Q: The target is the energy transducer TonB from Pedobacter: MRKLIFLALMGIAMYYNSAKAQNNPDKVYDFVSVEKQPGFPGGISNFYKYLSHEIKYPEAAKKNKTQGKVFASFVVEKNGALTDLQVIRSLSTETDKEALRVLNKSPRWNPGLIDGKPVRVKYNIAINFAMK

The starting binder is a nanobody: QVQLVESGGGLVQPGGSLRLSCVDSRSILKGYQNNWYRQAPGKERELVAALMGPIFELYADSVKGRFTISRDNAKNTVYLQMRDLKPEDTAVYYCNLRDPETDKNGPWGQGTQVTVSS

Structure prediction before any mutation:
């Protein structure tokens, strides 16, 4: 249950035009719609390195020769935490769990900004499981 | 000299599919973030998909589940497979390489027009 209460407090600011538009502190932006995108510490190349270092090919997936992509989404919160981790297209139970585990372990990101203020931003990614 | 050449655009009906290609004549796709952007009339250019190494792809919410980025290193080609196209996907589509060390985009090409209309 997220910060709907803070939108009610913003109504106290008495802005005339706010009667039709509602600032929603729970709003989640697409990463393309923000002025400054969220950033993994050290940038996107460090996120790639983090994933490649932390992902462990599940033993059951190795045995079954499971290869392909896990499609996942998550929200980068105003404090940089990753939340609302979801698999949006499954590969297998074991690879899905591994993708979510690594995302759940992520350090905090730098948050996305609109007008210099942190906002919640949604990311949609695919993580590829391939055997060499 | 032109380094990236986009192709594969065209006119398609809603629900249709197209596959865009981006050919890199200098063979440097590996090691860079490979991006597809689009720009609709009167809008700013926006990132729709990105590929970073063999593990990681990123998608805008507006295209997730419909667009897939991929790369064929042997052909020096990055693809954008677009399915279930909608009128709001109408734009000029550009590929671009982003240097992960400097975090800077390279030069832009001419792009390829995608038009979705009934």
């Amino acid at each position: 249950m997220r910060k709907l209460i803070f939108l009610a407090l913003m109504g106290i600011a008495m802005y005339y035009n706010s009667a039709k538009a509602q600032n929603n502190p729970d709003k989640v932006y697409d990463f393309v719609s923000v002025e400054k995108q969220p950033g993994f510490p050290g940038g996107i190349s460090n996120f790639y390195k983090y994933l490649s270092h932390e992902i462990k090919y599940p033993e059951a997936a190795k045995k079954n020769k499971t290869q392909g992509k896990v499609f996942a989404s998550f929200v980068v919160e105003k404090n940089g935490a990753l939340t609302d981790l979801q698999v949006i297209r499954s590969l297998s139970t074991e690879t899905d769990k591994e993708a979510l585990r690594v995302l759940n372990k992520s350090p905090r990101w730098n948050p996305g900004l609109i007008d210099g203020k942190p906002v919640r931003v949604k990311y949609n990614i695919a993580i590829n499981f391939a055997m060499k | 000299q032109v380094q990236l050449v986009e192709s594969g655009g065209g006119l398609v009906q809603p629900g249709g599919s197209l596959r865009l290609s981006c050919v890199d004549s200098r063979s440097i796709l590996k090691g860079y973030q490979n991006n597809w952007y689009r720009q609709a009339p009167g809008k700013e250019r926006e990132l729709v998909a990105a590929l970073m190494g063999p593990i990681f792809e990123l998608y805008a919410d507006s295209v997730k589940g419909r667009f897939t980025i991929s790369r064929d290193n042997a052909k020096n080609t990055v693809y954008l497979q677009m399915r279930d196209l909608k009128p709001e996907d109408t734009a000029v589509y550009y590929c671009n390489l982003r240097d992960p060390e400097t975090d800077k985009n390279g030069p832009w090409g001419q792009g390829t027009q995608v038009t979705v209309s009934s």

Where do they meet?

A: Mainly along the binder's CDR2. With each chain numbered sequentially, binder I55, E57 and Y59 form backbone hydrogen bonds with N128, A126 and N124 of a target strand. Binder I55 and F56 also rest against the target helix carrying F47, Y48 and L51, while the framework meets target D30 and F31. All structures and binding effects here are computed predictions, not laboratory measurements.

Q: What happens in the first round, with F to D at position 56 and L to F at position 58?

A: Predicted affinity falls, so the starting design remains the current lead. Binder F56 sits among target I44, F47, L51 and I125, and binder L58 touches target F31 and Y123. The variant cannot be placed reliably. Burying aspartate's charge in that oily pocket is probably costly, though the two swaps are not separated.

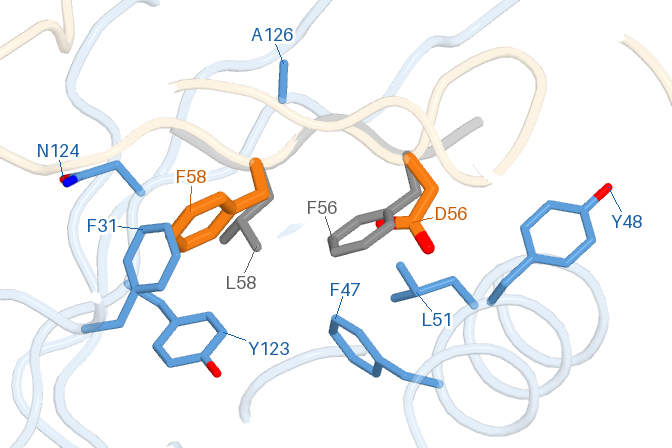
Swaps to D56 and F58 overlaid on the earlier pose, with old side chains gray, new ones orange, and target residues including F31, F47 and Y123 blue. In every panel, a dashed line is a polar contact in that particular model; only those that persist from model to model count as bonds in the text.

Q: How about G to P at position 53, I to V at position 55 and Y to N at position 59?

A: That variant is predicted to bind far worse. In the lead, binder G53 grazes target Y48, binder I55 lies against target Y48, L51 and S52, and binder Y59 covers target F71. The new contacts are uncertain, but valine and asparagine offer less nonpolar surface, and proline may restrict the loop.

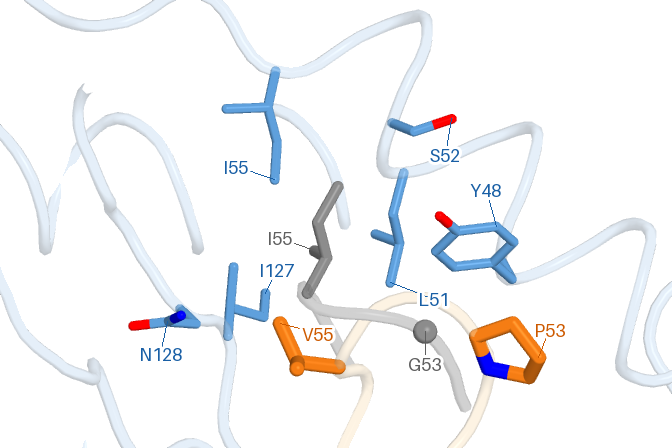
Swaps to V55 and P53 overlaid on the earlier pose, near target Y48, L51 and S52.

Q: And L to I at position 58 with N to D at position 105?

A: Predicted binding is essentially unchanged, and neither swap is kept. Binder residue 58 retains target Y123 and trades F31 for I44, while binder E46 picks up target V32. The gains and losses may simply balance. Position 105, in CDR3, makes no lasting contact either way.

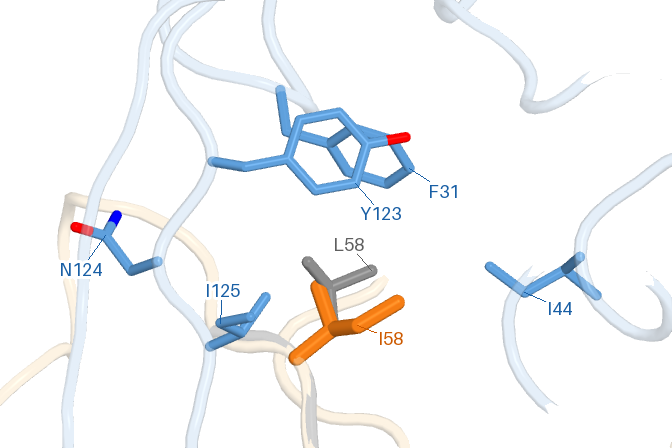
The swap to I58, with target F31, I44 and Y123.

Q: What of I to Q at position 55, F to W at position 56 and Y to L at position 59?

A: Predicted affinity falls sharply. The original residues supply packing against the target's helix and F71, and no dependable pose emerges for their replacements. Glutamine may be too polar, tryptophan too bulky, or leucine a poor substitute for a ring.

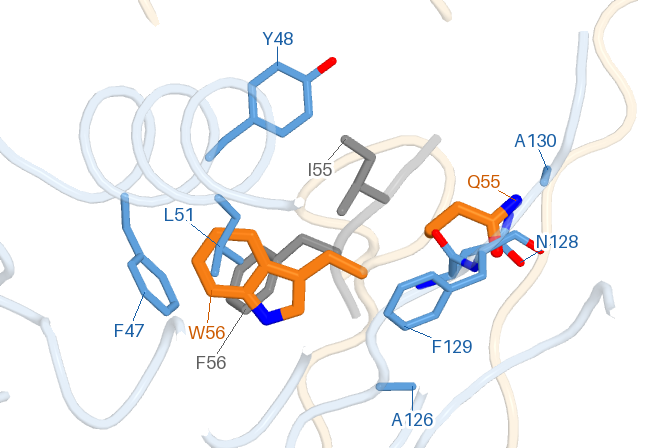
Swaps to W56 and Q55 overlaid on the earlier pose, near target F47, Y48 and L51.

Q: What comes of F to L at position 56 and P to M at position 100?

A: This is expected to be a stronger binder, and it becomes the current lead. Binder L56 keeps target F47, L51 and I125 but gives up I44. In CDR3, M100 packs against target S45, which proline only brushes. Other binder contacts shift: M52 moves from target S45 to I44, A60 moves from target F31 to V32, and L58 adds target I125. A smaller hydrophobic residue may let the interface settle, but either swap could be responsible.

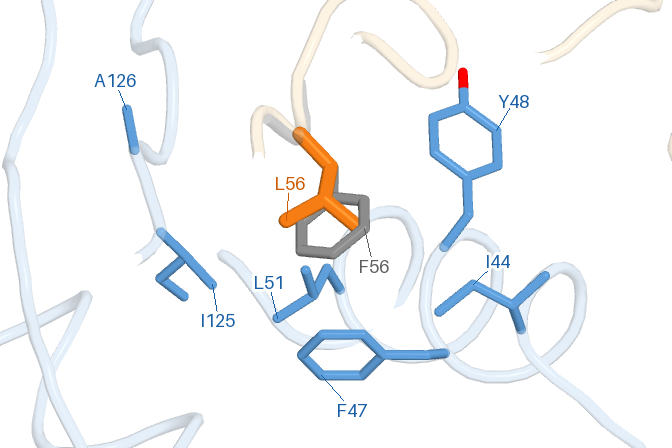
The swap to L56, with target I44, F47, L51 and I125.

Q: What does E to D at position 57 do alone?

A: Predicted affinity rises, and D57 is carried forward. Both acids form a salt bridge with target K69 and a backbone hydrogen bond with target A126. Aspartate is one carbon shorter and loses glutamate's packing against that lysine, while binder T68 gains contact with target F71. The gain belongs to this swap, perhaps because a shorter side chain gives up less freedom in forming the same charge pair.

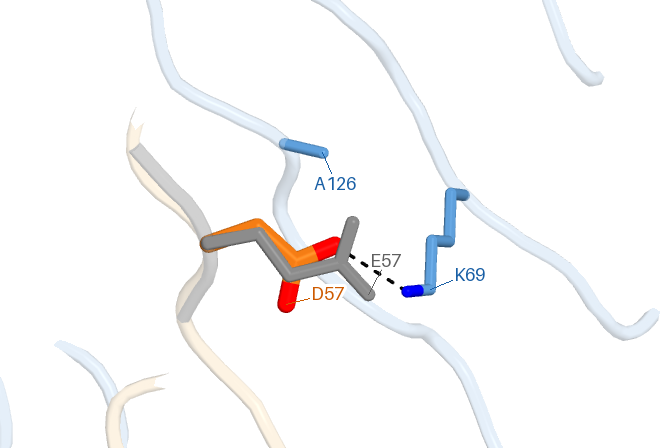
The swap to D57, with target K69 and A126.

Q: Next, I to L at position 55 and D to E at position 103?

A: Predicted binding is improved, making this the current lead. Like isoleucine, binder L55 touches target Y48 and L51 and bonds to the backbone of N128. It also reaches target S52 and adds a backbone hydrogen bond to Y48, although binder P54 loses its contact with that tyrosine. Position 103 has no steady contact before or after, so leucine is the likelier contributor, though it is not isolated.

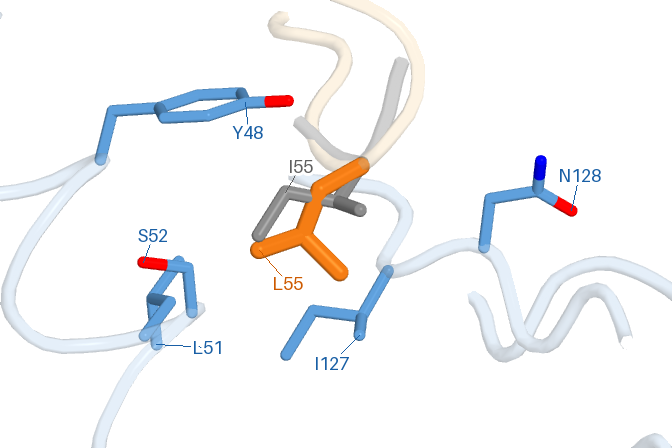
The swap to L55, with target Y48, L51, S52 and N128.

Q: How does D to G at position 57 fare with L to I at position 58?

A: It is expected to be a much weaker binder. Glycine removes the salt bridge to target K69 and may loosen the backbone that pairs with target A126. Binder L58 contacts target F31, Y123 and I125, but where its replacement sits is unclear. Since isoleucine is tolerated there in an earlier design, suspicion falls mainly on glycine.

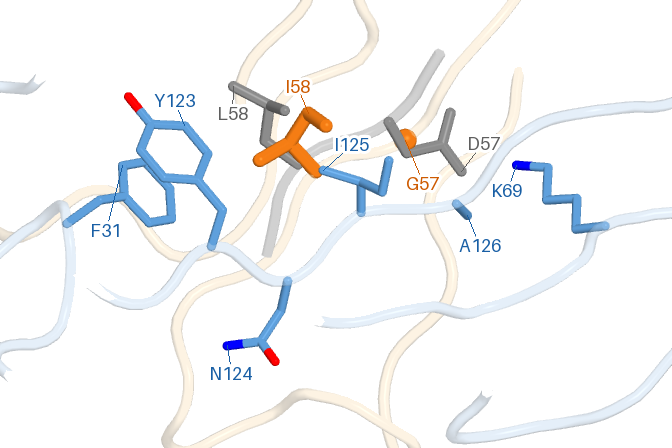
Swaps to I58 and G57 overlaid on the earlier pose, near target F31, K69 and Y123.

Q: Suppose the swaps are P to L at position 54, Y to V at position 59 and E to V at position 101?

A: Predicted binding is greatly reduced, with no trustworthy pose. In the lead, binder P54 makes a backbone hydrogen bond to target N128, binder Y59 meets target F71 and N124, and binder E101 has no stable partner. Losing proline's rigidity or tyrosine's broad ring could explain the drop.

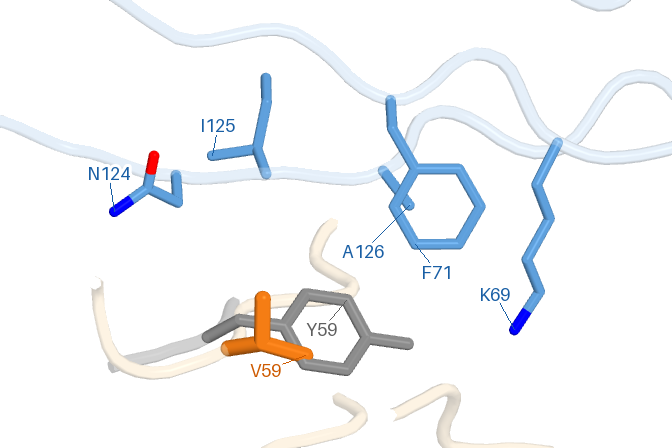
The swap to V59 overlaid on the earlier pose, near target F71 and N124.

Q: What about G to V at position 53, L to I at position 56 and D to G at position 57?

A: Predicted affinity falls steeply, and the new arrangement is unresolved. The charge pair with target K69 is again removed. Valine adds bulk where glycine skims target Y48, and isoleucine, branching nearer the backbone, may not fit leucine's place among target F47, Y48, L51 and I125.

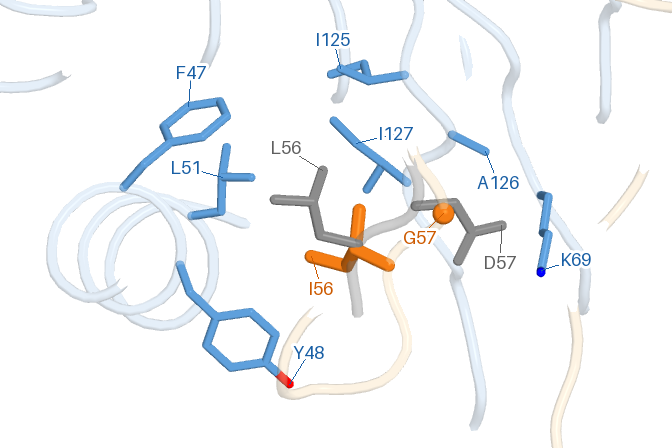
Swaps to I56 and G57 overlaid on the earlier pose, near target F47, L51 and K69.

Q: And L to G at position 55 with L to P at position 56?

A: The result is predicted to bind far worse. Both leucines press against the target helix around Y48 and L51. No reliable structure shows the replacements, but glycine has no side chain to pack, and proline may distort the stretch that pairs with the target strand.

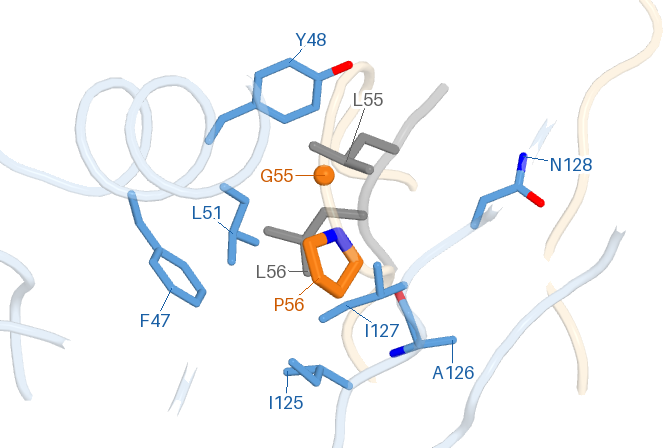
Swaps to G55 and P56 overlaid on the earlier pose, near target F47, Y48 and L51.

Q: What follows from G to S at position 53, P to L at position 54 and Y to K at position 59?

A: Predicted binding is strongly reduced, leaving the pose in doubt. The binder's glycine and proline, beside target Y48 and N128, plausibly shape the CDR2 turn. Lysine also replaces the ring on target F71 with a positive charge, which nearby target K69 might repel.

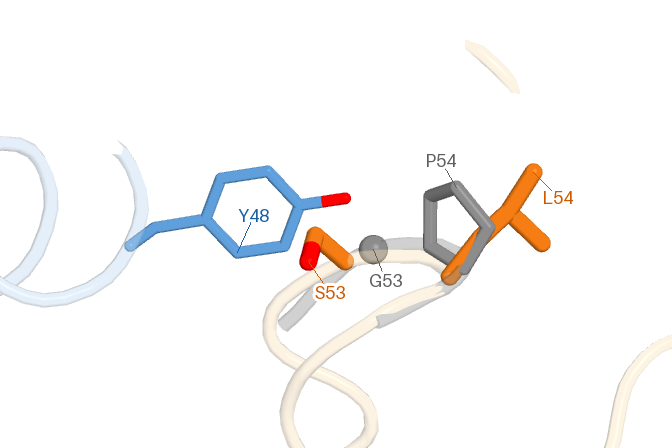
Swaps to L54 and S53 overlaid on the earlier pose, near target Y48.

Q: How about just L to K at position 55?

A: This alone is expected to make a far weaker binder. Leucine lies against target Y48, L51 and S52, whereas the lysine variant finds no convincing placement. That largely nonpolar patch probably cannot compensate for taking a charged group out of water.

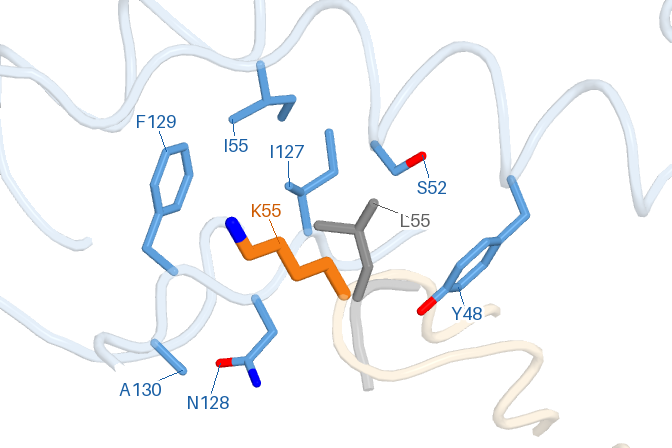
The swap to K55 overlaid on the earlier pose, near target Y48, S52 and I127.

Q: Then L to S at position 55, L to D at position 58 and E to T at position 101?

A: Predicted affinity falls a long way, and the new contacts cannot be assigned. Binder E101 has no regular contact to lose, but the leucines cover target Y48 and L51 on one side and F31, Y123 and I125 on the other. Small polar or charged replacements likely suit neither patch.

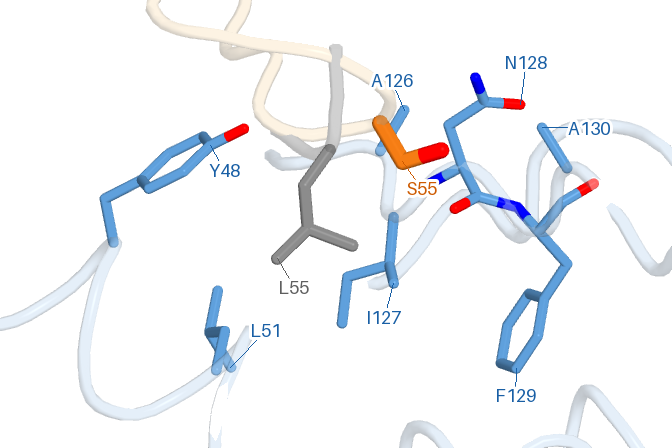
The swap to S55 overlaid on the earlier pose, near target Y48, L51 and I127.

Q: What happens with M to I at position 52, L to I at position 55 and M to Y at position 100?

A: This design is predicted to bind better and takes over as the current lead. Binder I52 keeps methionine's contact with target I44 and adds Y48. Binder Y100 rests on target I44, whereas M100 in the previous lead only grazes target S45. Binder I55 gains target I127 while losing S52 and the hydrogen bond to Y48. Fuller coverage of the helix may explain the gain, but no single swap can be credited.

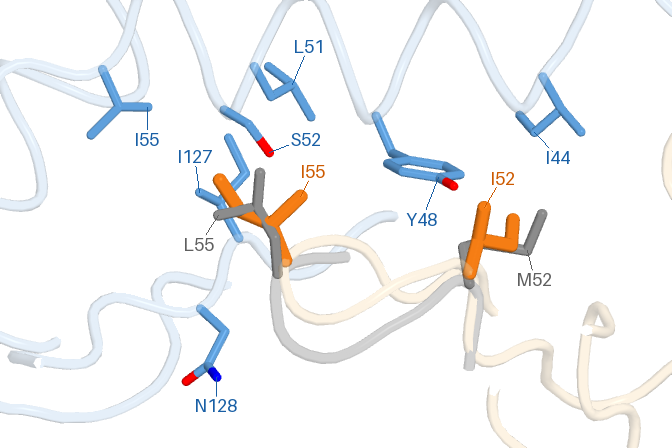
Swaps to I55 and I52, with target I44, Y48, L51 and I127.

Q: And a round with I to L at position 55 and L to W at position 58?

A: Predicted binding is about the same, so the lead stands. Binder L55 recovers target S52 and the bond to Y48 but loses I127. Binder W58 holds target F31 and Y123 without I125, and framework L47 and A60 lose their packing around target F31 and V32. The effects may cancel, or both may be small.

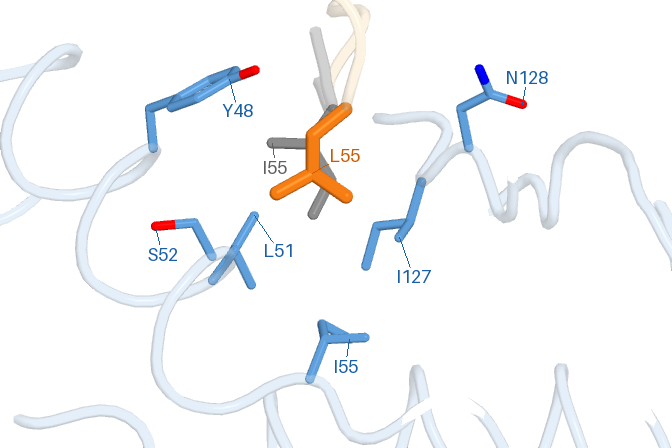
The swap to L55, with target Y48, S52 and I127.

Q: Which design is best overall?

A: The one from round fifteen, which is predicted to bind far better than the start: QVQLVESGGGLVQPGGSLRLSCVDSRSILKGYQNNWYRQAPGKERELVAALIGPILDLYADSVKGRFTISRDNAKNTVYLQMRDLKPEDTAVYYCNLRDYETEKNGPWGQGTQVTVSS

It carries I52, L56, D57, Y100 and E103, with position 55 back at isoleucine, and its interface is modelled with confidence.

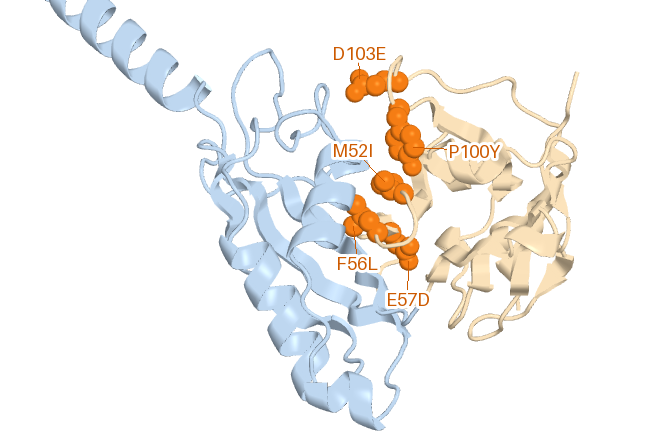
The whole final complex, with the target pale blue, the binder pale orange, and side chains that differ from the start as orange spheres.

Q: So what does this target want from a binder?

A: The predictions favor a CDR2 whose backbone pairs with target N124, A126 and N128 while its side chains cover the nonpolar surfaces alongside. On the binder, that means isoleucine or leucine at 55, leucine at 56, and an acid at 57, preferably aspartate, facing target K69. Position 58 appears to accept several hydrophobic shapes, and tyrosine at 59 covers target F71. Around this core, binder I52 and Y100 meet target I44, framework L47 and A60 meet target V32, and binder D61 pairs with target K122.

The predictions argue most directly against lysine at 55. They also disfavor designs with polar residues at 55, aspartate at 56 or 58, glycine or proline within 55 to 57, or replacements for G53, P54 or Y59, although that evidence comes from combined swaps.